User: The target is holo-[acyl-carrier-protein] synthase from a Nitrospirota bacterium.

Target sequence: MILGVGVDIVSNQRIEEAVQTFDAFLERIYTKDEIAYCYKRAKPYPSLAARFAAKEAMIKAIPSCEAIPMTEIEVVVEDNGQPSIQPGKTLKEELDKAGATAVHLSISHEKSYSVAYIVIEKTG

Starting nanobody, numbered sequentially: QVQLQESGGGLVQAGGSLRLSCAASGRTFSRLTMGWFRKAPGKEREFVAAITGFGGFTYYADSVKGRFAFSRDNAKNTVYLQMNSLKPEDTAVYYCVAEDSSFGPARSESDYDYWGQGTQVTVSS

Folding the sequences together gives this model.
């Protein structure tokens, strides 16, 4: 059973502008591991934008998570290259309260935009 | 749909302080970037300040940086612009504005989808 879905699209350029404009933008939005992963690339902004989109999509899928810090919604990349959500403590509690049994993440991006899609399900 | 209502304008002496408020109606307030523009007589509207939805990052026009402080209260769907050390050059109609993007950094009039009716601030010398 689908508990929620969320999608978000983020401009790579506007993420770059935000990083350049706001002190501590990276640290307040992303975990240290997310930052390290993104900055291994020559241009980190598509990867940063995709992760921002994933965090937004997660909140859209379960609106009760709106108050949760963005760092709680961590995107990790598995050994096979697939992205997934690794929830922080507070997000895990909200997911458990909702009865969620799986969180699915898909990410796509091109030169200008990044998109993330979240599906949350409950199984019997 | 977002509707914005400014309050707190008035007359104040140079060097004084004033706090503007803007109440927003509508869902998704906490995900909006909120801002202020101002229109002085004989000048074009100009960006004053904004605060992002996620992260609560503030950014300011150079002319007000260090004197104005922007904050938001998501529980009350309201933003506040604390204006200190006011100068006669700050005299203007101040417009509360909003855009659907949660992370800014929008500074152009065309970036902001929602506009209030404005509140007059007059700074006497």
């Amino acid at each position: 059973m689908i508990l929620g879905v969320g999608v978000d699209i983020v401009s790579n350029q506007r993420i770059e502008e935000a990083v350049q404009t706001f002190d501590a933008f990276l640290e307040r939005i992303y975990t240290k591991d997310e930052i390290a992963y993104c900055y291994k690339r020559a241009k980190p902004y598509p990867s940063l934008a995709a992760r921002f989109a994933a965090k937004e999509a997660m909140i859209k899928a379960i609106p009760s998570c709106e108050a949760i810090p963005m760092t709680e919604i961590e995107v990790v990349v598995e050994d096979n290259g697939q992205p997934s959500i690794q929830p922080g403590k507070t997000l895990k509690e909200e997911l458990d309260k909702a009865g969620a049994t799986a969180v699915h993440l898909s990410i796509s991006h091109e030169k200008s935009y990044s998109v993330a899609y979240i599906v949350i399900e409950k199984t019997g | 749909q977002v509707q914005l209502q400014e309050s707190g304008g008035g007359l104040v002496q140079a060097g004084g302080s004033l706090r503007l408020s803007c109440a927003a109606s509508g869902r998704t307030f906490s995900r909006l970037t909120m801002g202020w523009f101002r229109k002085a007589p004989g000048k074009e509207r100009e960006f004053v300040a904004a605060i992002t939805g996620f992260g609560g990052f503030t950014y300011y026009a150079d002319s007000v940086k260090g004197r104005f402080a922007f904050s938001r209260d998501n529980a009350k769907n309201t933003v506040y612009l604390q204006m200190n050390s006011l100068k006669p050059e700050d005299t203007a109609v101040y417009y509360c504005v909003a855009e659907d993007s949660s992370f800014g950094p929008a500074r152009s009039e065309s970036d902001y989808d929602y506009w209030g009716q404005g509140t007059q601030v007059t700074v006497s010398s």

Advisor: All structures and changes in binding here come from computation, not measurement.

User: With the starting nanobody as the template, what does p.Arg31Glu/p.Phe57Trp/p.Phe103Trp do?

Advisor: The binder's Arg31, in CDR1, forms a salt bridge with target Glu56 and lies against Lys60 and Glu66. Its Phe57, in CDR2, rests on target Phe22, Ala24, Phe25 and Arg28, and its Phe103, in CDR3, on Val10, Arg14, Ile15 and Phe52. Predicted affinity falls, and no reliable pose emerges. Glutamate may be repelled by the target's acids, or the tryptophans may be too bulky.

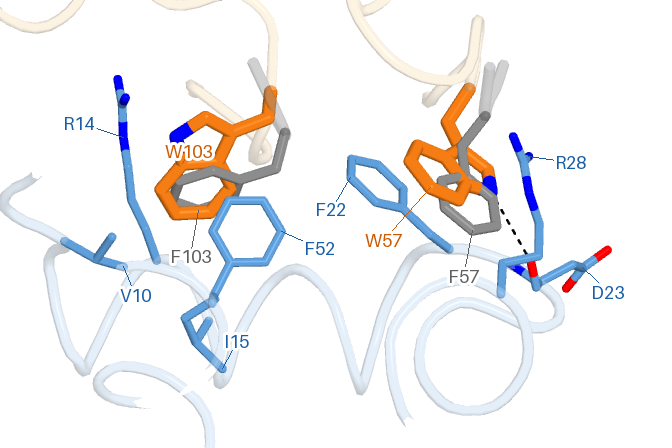
The swaps p.Phe103Trp/p.Phe57Trp near target Arg14, Phe22, Arg28 and Phe52, with old side chains gray, new ones orange and target residues blue. Throughout, dashed lines are the polar contacts of just the one model drawn; the discussion ignores those that don't recur across predictions.

User: What about p.Ser30His/p.Pro105Glu?

Advisor: Binder Ser30 hydrogen-bonds to target Glu66, while Pro105 sits against target Glu17, Ala18 and Phe22. This design is less likely to bind, by the model, and its placement is uncertain. Losing proline could loosen CDR3 while putting one acid beside another, though histidine may contribute too.

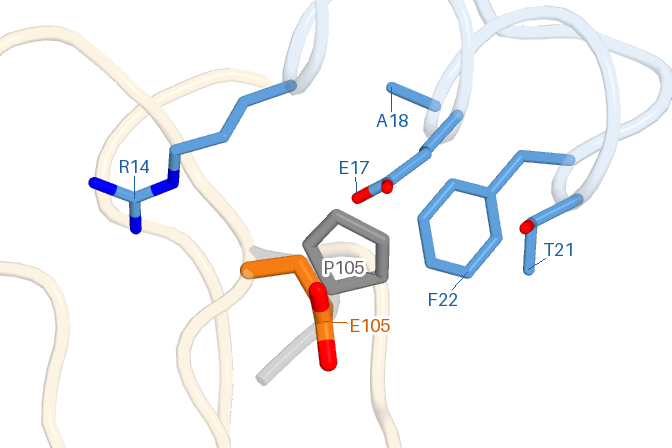
The p.Pro105Glu swap with target Glu17, Ala18 and Phe22.

User: How does p.Ser102Lys/p.Phe103Val/p.Arg107Tyr fare?

Advisor: All are in CDR3. Ser102 hydrogen-bonds to target Glu56, Phe103 occupies the patch around target Ile15 and Phe52, and Arg107 only grazes target Thr21. Predicted affinity rises, making this the template. Val103 meets target Arg14, Ile15, Phe25 and Phe52, Lys102 finds no lasting partner, and Tyr107 stays peripheral. Pro105 leaves target Ala18 and gains a backbone hydrogen bond to Arg14, while binder Arg31 reaches target Ile59. The smaller valine may let the loop settle better, but its effect is not isolated.

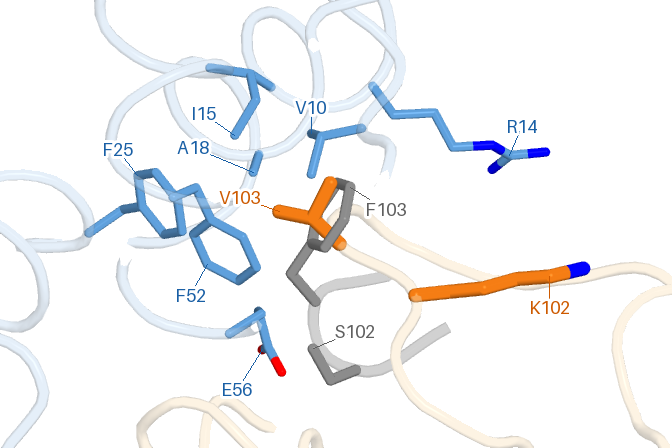
The swaps p.Phe103Val/p.Ser102Lys with target Arg14, Ile15, Phe52 and Glu56.

User: And p.Arg31Ile/p.Gly104Ile?

Advisor: Binder Arg31 pairs with target Glu56 and touches Ile59 and Glu66. Gly104 just brushes target Arg14, Ala18 and Phe22. The model makes binding far less likely and gives no dependable pose. Isoleucine cannot form the salt bridge, and a branched side chain may not fit where glycine sits.

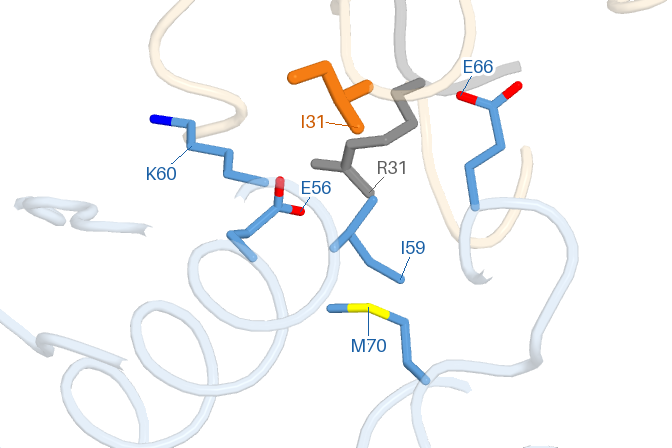
The p.Arg31Ile swap with target Glu56, Ile59 and Glu66.

User: What happens with p.Phe54Leu/p.Gly56Pro/p.Tyr59Gln?

Advisor: In CDR2, Phe54 nestles among target Phe22, Phe25 and Phe52, Gly56 skims target Arg28, and Tyr59 leans on target Phe22. Predicted affinity falls. Leu54 touches target Phe52 and Met70 but misses Phe22 and Phe25, while Pro56 and Gln59 keep the same neighbors. Binder Lys102 gains a salt bridge to target Asp8, and Val103 slips off Arg14. Reduced aromatic packing is one plausible cause.

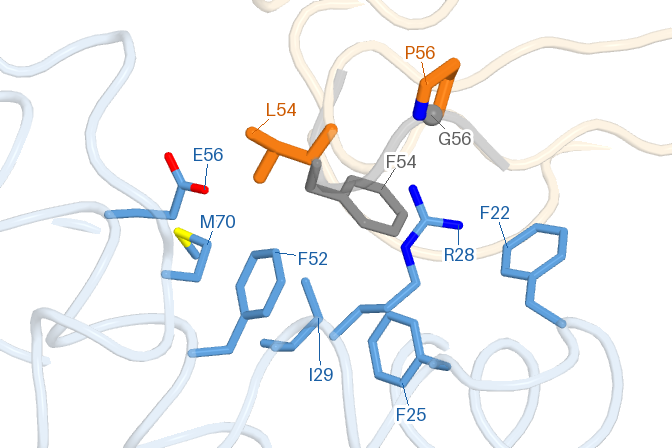
The swaps p.Phe54Leu/p.Gly56Pro with target Phe22, Phe25, Arg28 and Phe52.

User: What does p.Phe29Tyr/p.Phe54Leu/p.Pro105Arg do?

Advisor: Binder Phe29 has no consistent target contact, and Phe54 sits in the target's phenylalanine cluster. Pro105 touches target Glu17, Thr21 and Phe22, and its backbone hydrogen-bonds to Arg14. Predicted affinity falls sharply, leaving the pose unresolved. Both designs with Leu54 lose ground, as do both without Pro105, which suggests these rings matter, though neither is replaced alone.

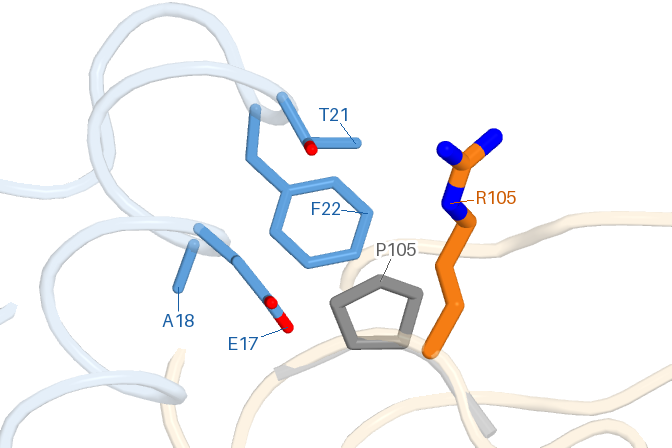
The p.Pro105Arg swap with target Glu17, Ala18, Thr21 and Phe22.

User: How about p.Gly55Ala/p.Ala106Val?

Advisor: The backbone of binder Gly55 hydrogen-bonds to target Arg28, and Ala106 makes no regular contact. By the model, this design is more likely to bind, so it becomes the template. Ala55 keeps the hydrogen bond, Val106 lightly touches target Arg14, and binder Phe57 now reaches target Ile29. Either swap might steady its loop while adding a little nonpolar surface.

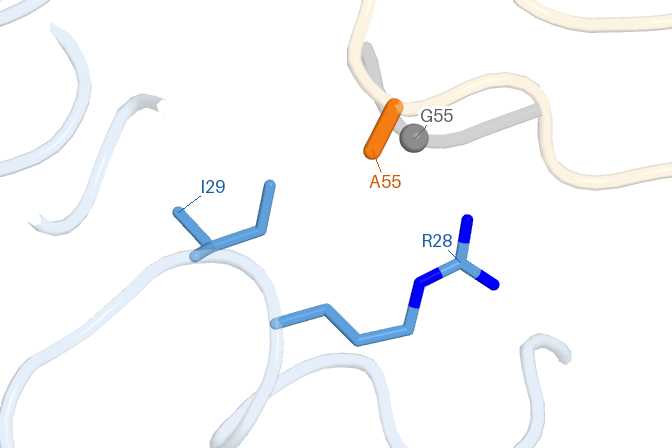
The p.Gly55Ala swap with target Arg28 and Ile29.

User: What does p.Phe57Val do alone?

Advisor: Binder Phe57 spans target Phe22, Ala24, Phe25, Arg28 and Ile29. With valine there, predicted affinity falls steeply and the model cannot place the binder reliably. Valine is hydrophobic too, but probably too short to cover the surface that the flat ring does.

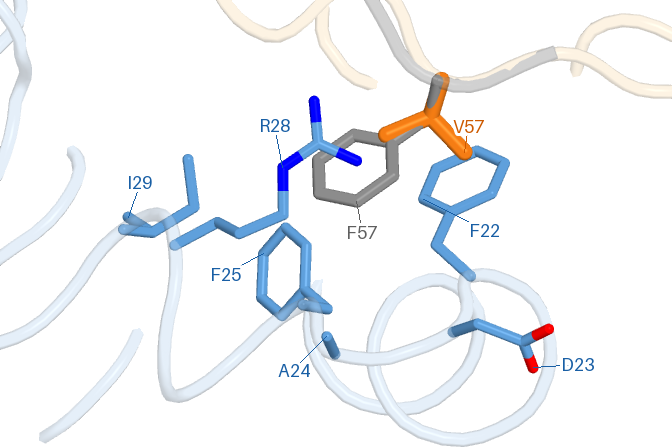
The p.Phe57Val variant laid onto the template's pose, with target Phe22, Ala24, Phe25, Arg28 and Ile29.

User: And p.Phe57Trp?

Advisor: This replaces the same ring, lying between target Phe22 and Arg28. The design is much less likely to bind, by the model, and has no trustworthy pose. Since a smaller side chain and a larger aromatic one both fare badly, the site seems to select for phenylalanine's size and shape.

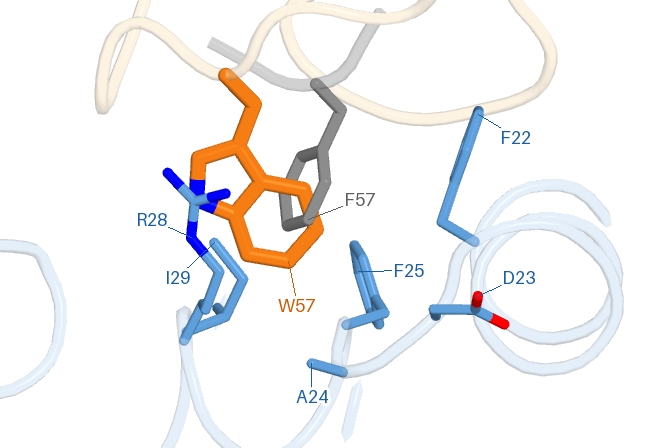
The p.Phe57Trp swap with target Phe22, Ala24, Phe25, Arg28 and Ile29.

User: What comes of p.Phe54Tyr?

Advisor: Binder Phe54 contacts target Phe22, Phe25 and Phe52. Predicted affinity rises, and this design is the new template. Tyr54 keeps those neighbors and adds target Ile29, while the backbone of binder Gly104 gains a hydrogen bond to target Arg14. Tyrosine probably preserves the aromatic packing while filling a little more space. No hydrogen bond to the target appears for its hydroxyl.

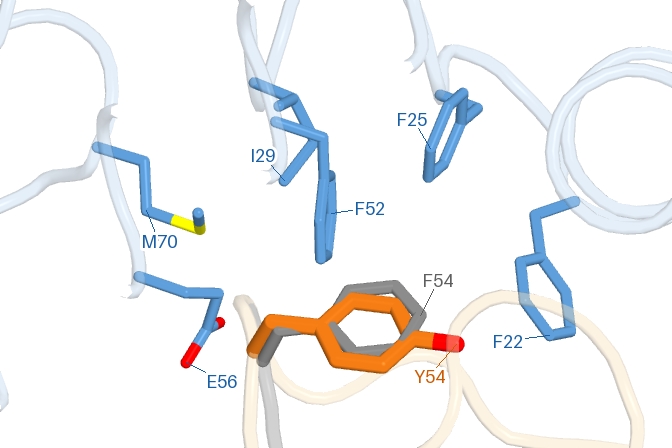
The p.Phe54Tyr swap with target Phe22, Phe25, Ile29 and Phe52.

User: What about p.Gly56Asp?

Advisor: Binder Gly56 makes only glancing contact with target Arg28. Predicted affinity is about the same, and the template stays. Asp56 also just grazes the arginine and forms no salt bridge, so a nearby opposite charge appears to add little here.

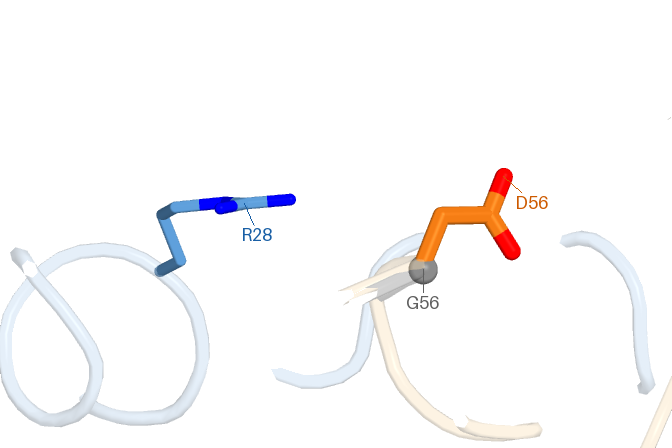
The p.Gly56Asp swap beside target Arg28.

User: How does p.Thr33Ser fare?

Advisor: Thr33, in CDR1, has no stable contact with the target. The design is about as likely to bind, by the model, so the template is kept. Ser33 likewise stays clear. Elsewhere, binder Thr28 meets target Glu66 and binder Asp111 forms a salt bridge with target Arg14. Tyr54 loses target Ile29, and Val103 and Gly104 lose their backbone hydrogen bonds to Arg14. These shifts may offset each other, or simply matter little.

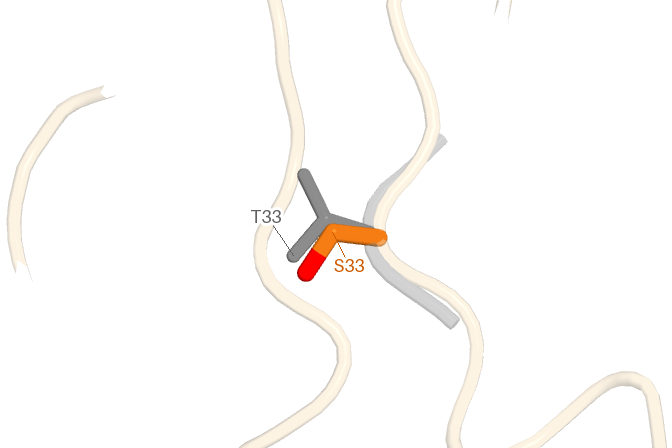
The p.Thr33Ser swap, with no target residue close enough to draw.

User: What does p.Arg31Asn/p.Gly56Tyr/p.Gly104Ile do?

Advisor: Binder Arg31 pairs with target Glu56 and touches Glu66, Gly56 skirts target Arg28, and Gly104 hydrogen-bonds to target Arg14 through its backbone. Predicted affinity falls a long way, with no convincing pose. Asparagine lacks arginine's charge and reach, and bulk in place of either glycine could distort a loop.

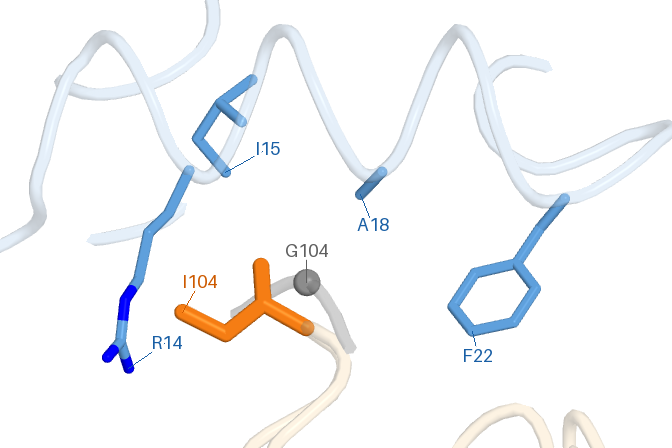
The p.Gly104Ile swap with target Arg14, Ile15, Ala18 and Phe22.

User: And p.Arg31Ala/p.Phe57Met?

Advisor: Binder Arg31 supplies the salt bridge to target Glu56, and Phe57 covers the patch from target Phe22 to Ile29. The model finds this design far less likely to bind and settles on no pose. Alanine removes the charge, and flexible methionine may be a poor substitute for a rigid ring. Either could account for the loss.

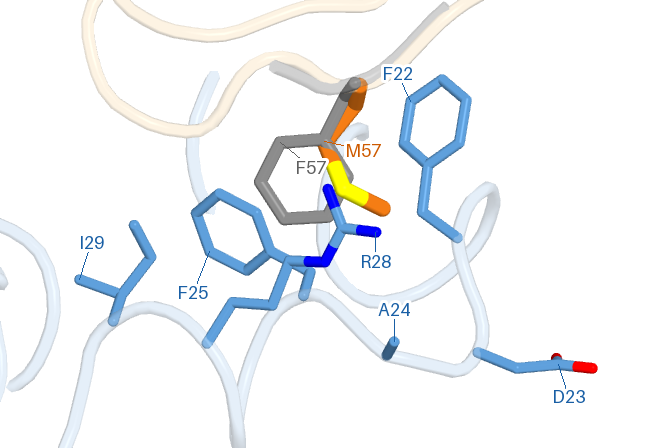
The p.Phe57Met swap with target Phe22, Phe25, Arg28 and Ile29.

User: What happens with p.Phe57Met/p.Tyr59Val/p.Gly104Met?

Advisor: Binder Phe57 and Tyr59 both rest on target Phe22, and Gly104's backbone bonds to target Arg14. Predicted affinity falls heavily, and the pose is uncertain. Arg31 is intact, so its salt bridge is apparently not enough. Lost aromatic packing, crowding at binder position 104, or both could be responsible.

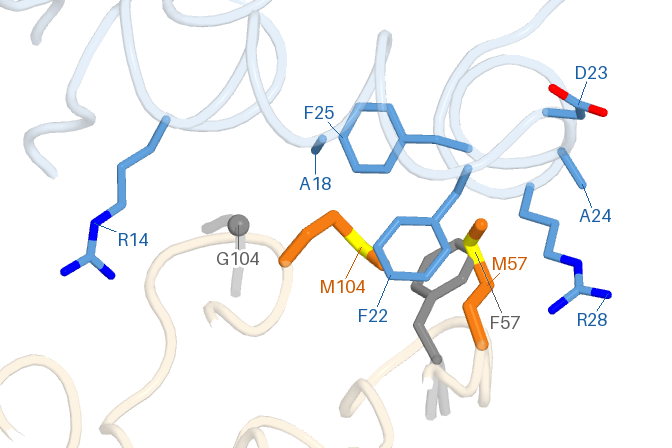
The swaps p.Phe57Met/p.Gly104Met with target Arg14, Ala18, Phe22 and Arg28.

User: Which design is best overall?

Advisor: The template carrying p.Phe54Tyr/p.Gly55Ala/p.Ser102Lys/p.Phe103Val/p.Ala106Val/p.Arg107Tyr. By the model, it is far more likely to bind than the starting nanobody, and its interface is confidently predicted.

Final sequence: QVQLQESGGGLVQAGGSLRLSCAASGRTFSRLTMGWFRKAPGKEREFVAAITGYAGFTYYADSVKGRFAFSRDNAKNTVYLQMNSLKPEDTAVYYCVAEDSKVGPVYSESDYDYWGQGTQVTVSS

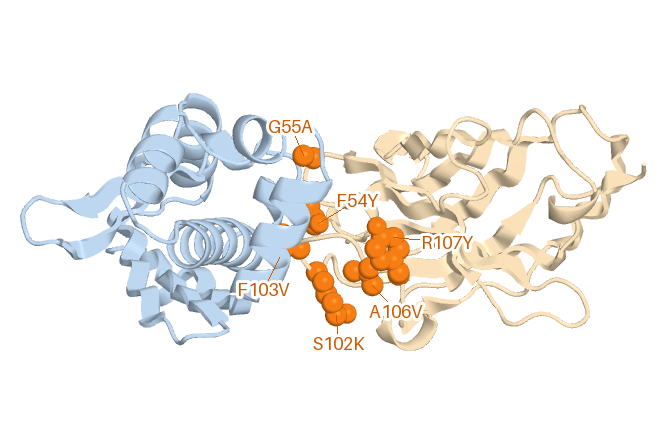
The whole final complex, with the target pale blue, the binder pale orange and side chains that differ from the start as orange spheres.

User: What does this target want from a binder?

Advisor: The predictions favor aromatic CDR2 side chains against the target's Phe22, Phe25, Ile29 and Phe52. The clearest evidence, from single swaps, is for phenylalanine at binder position 57 and tyrosine at 54. Binder Thr52 and Tyr59 also lie on target Phe22, and Ala55 offers its backbone to target Arg28.

In CDR3, they favor a compact Val103, Gly104 and Pro105, whose backbones hydrogen-bond to target Arg14, with the valine against target Ile15, Phe25 and Phe52. In CDR1, they favor the long, positive Arg31 facing target Glu56 and Glu66. These preferences are less certain, because those positions change only alongside others. Serine at binder position 33 and aspartate at 56 make little predicted difference.

The predictions argue most firmly against valine or tryptophan at binder position 57. They also discourage methionine there, leucine at 54, bulk at 104, and giving up Arg31 or Pro105.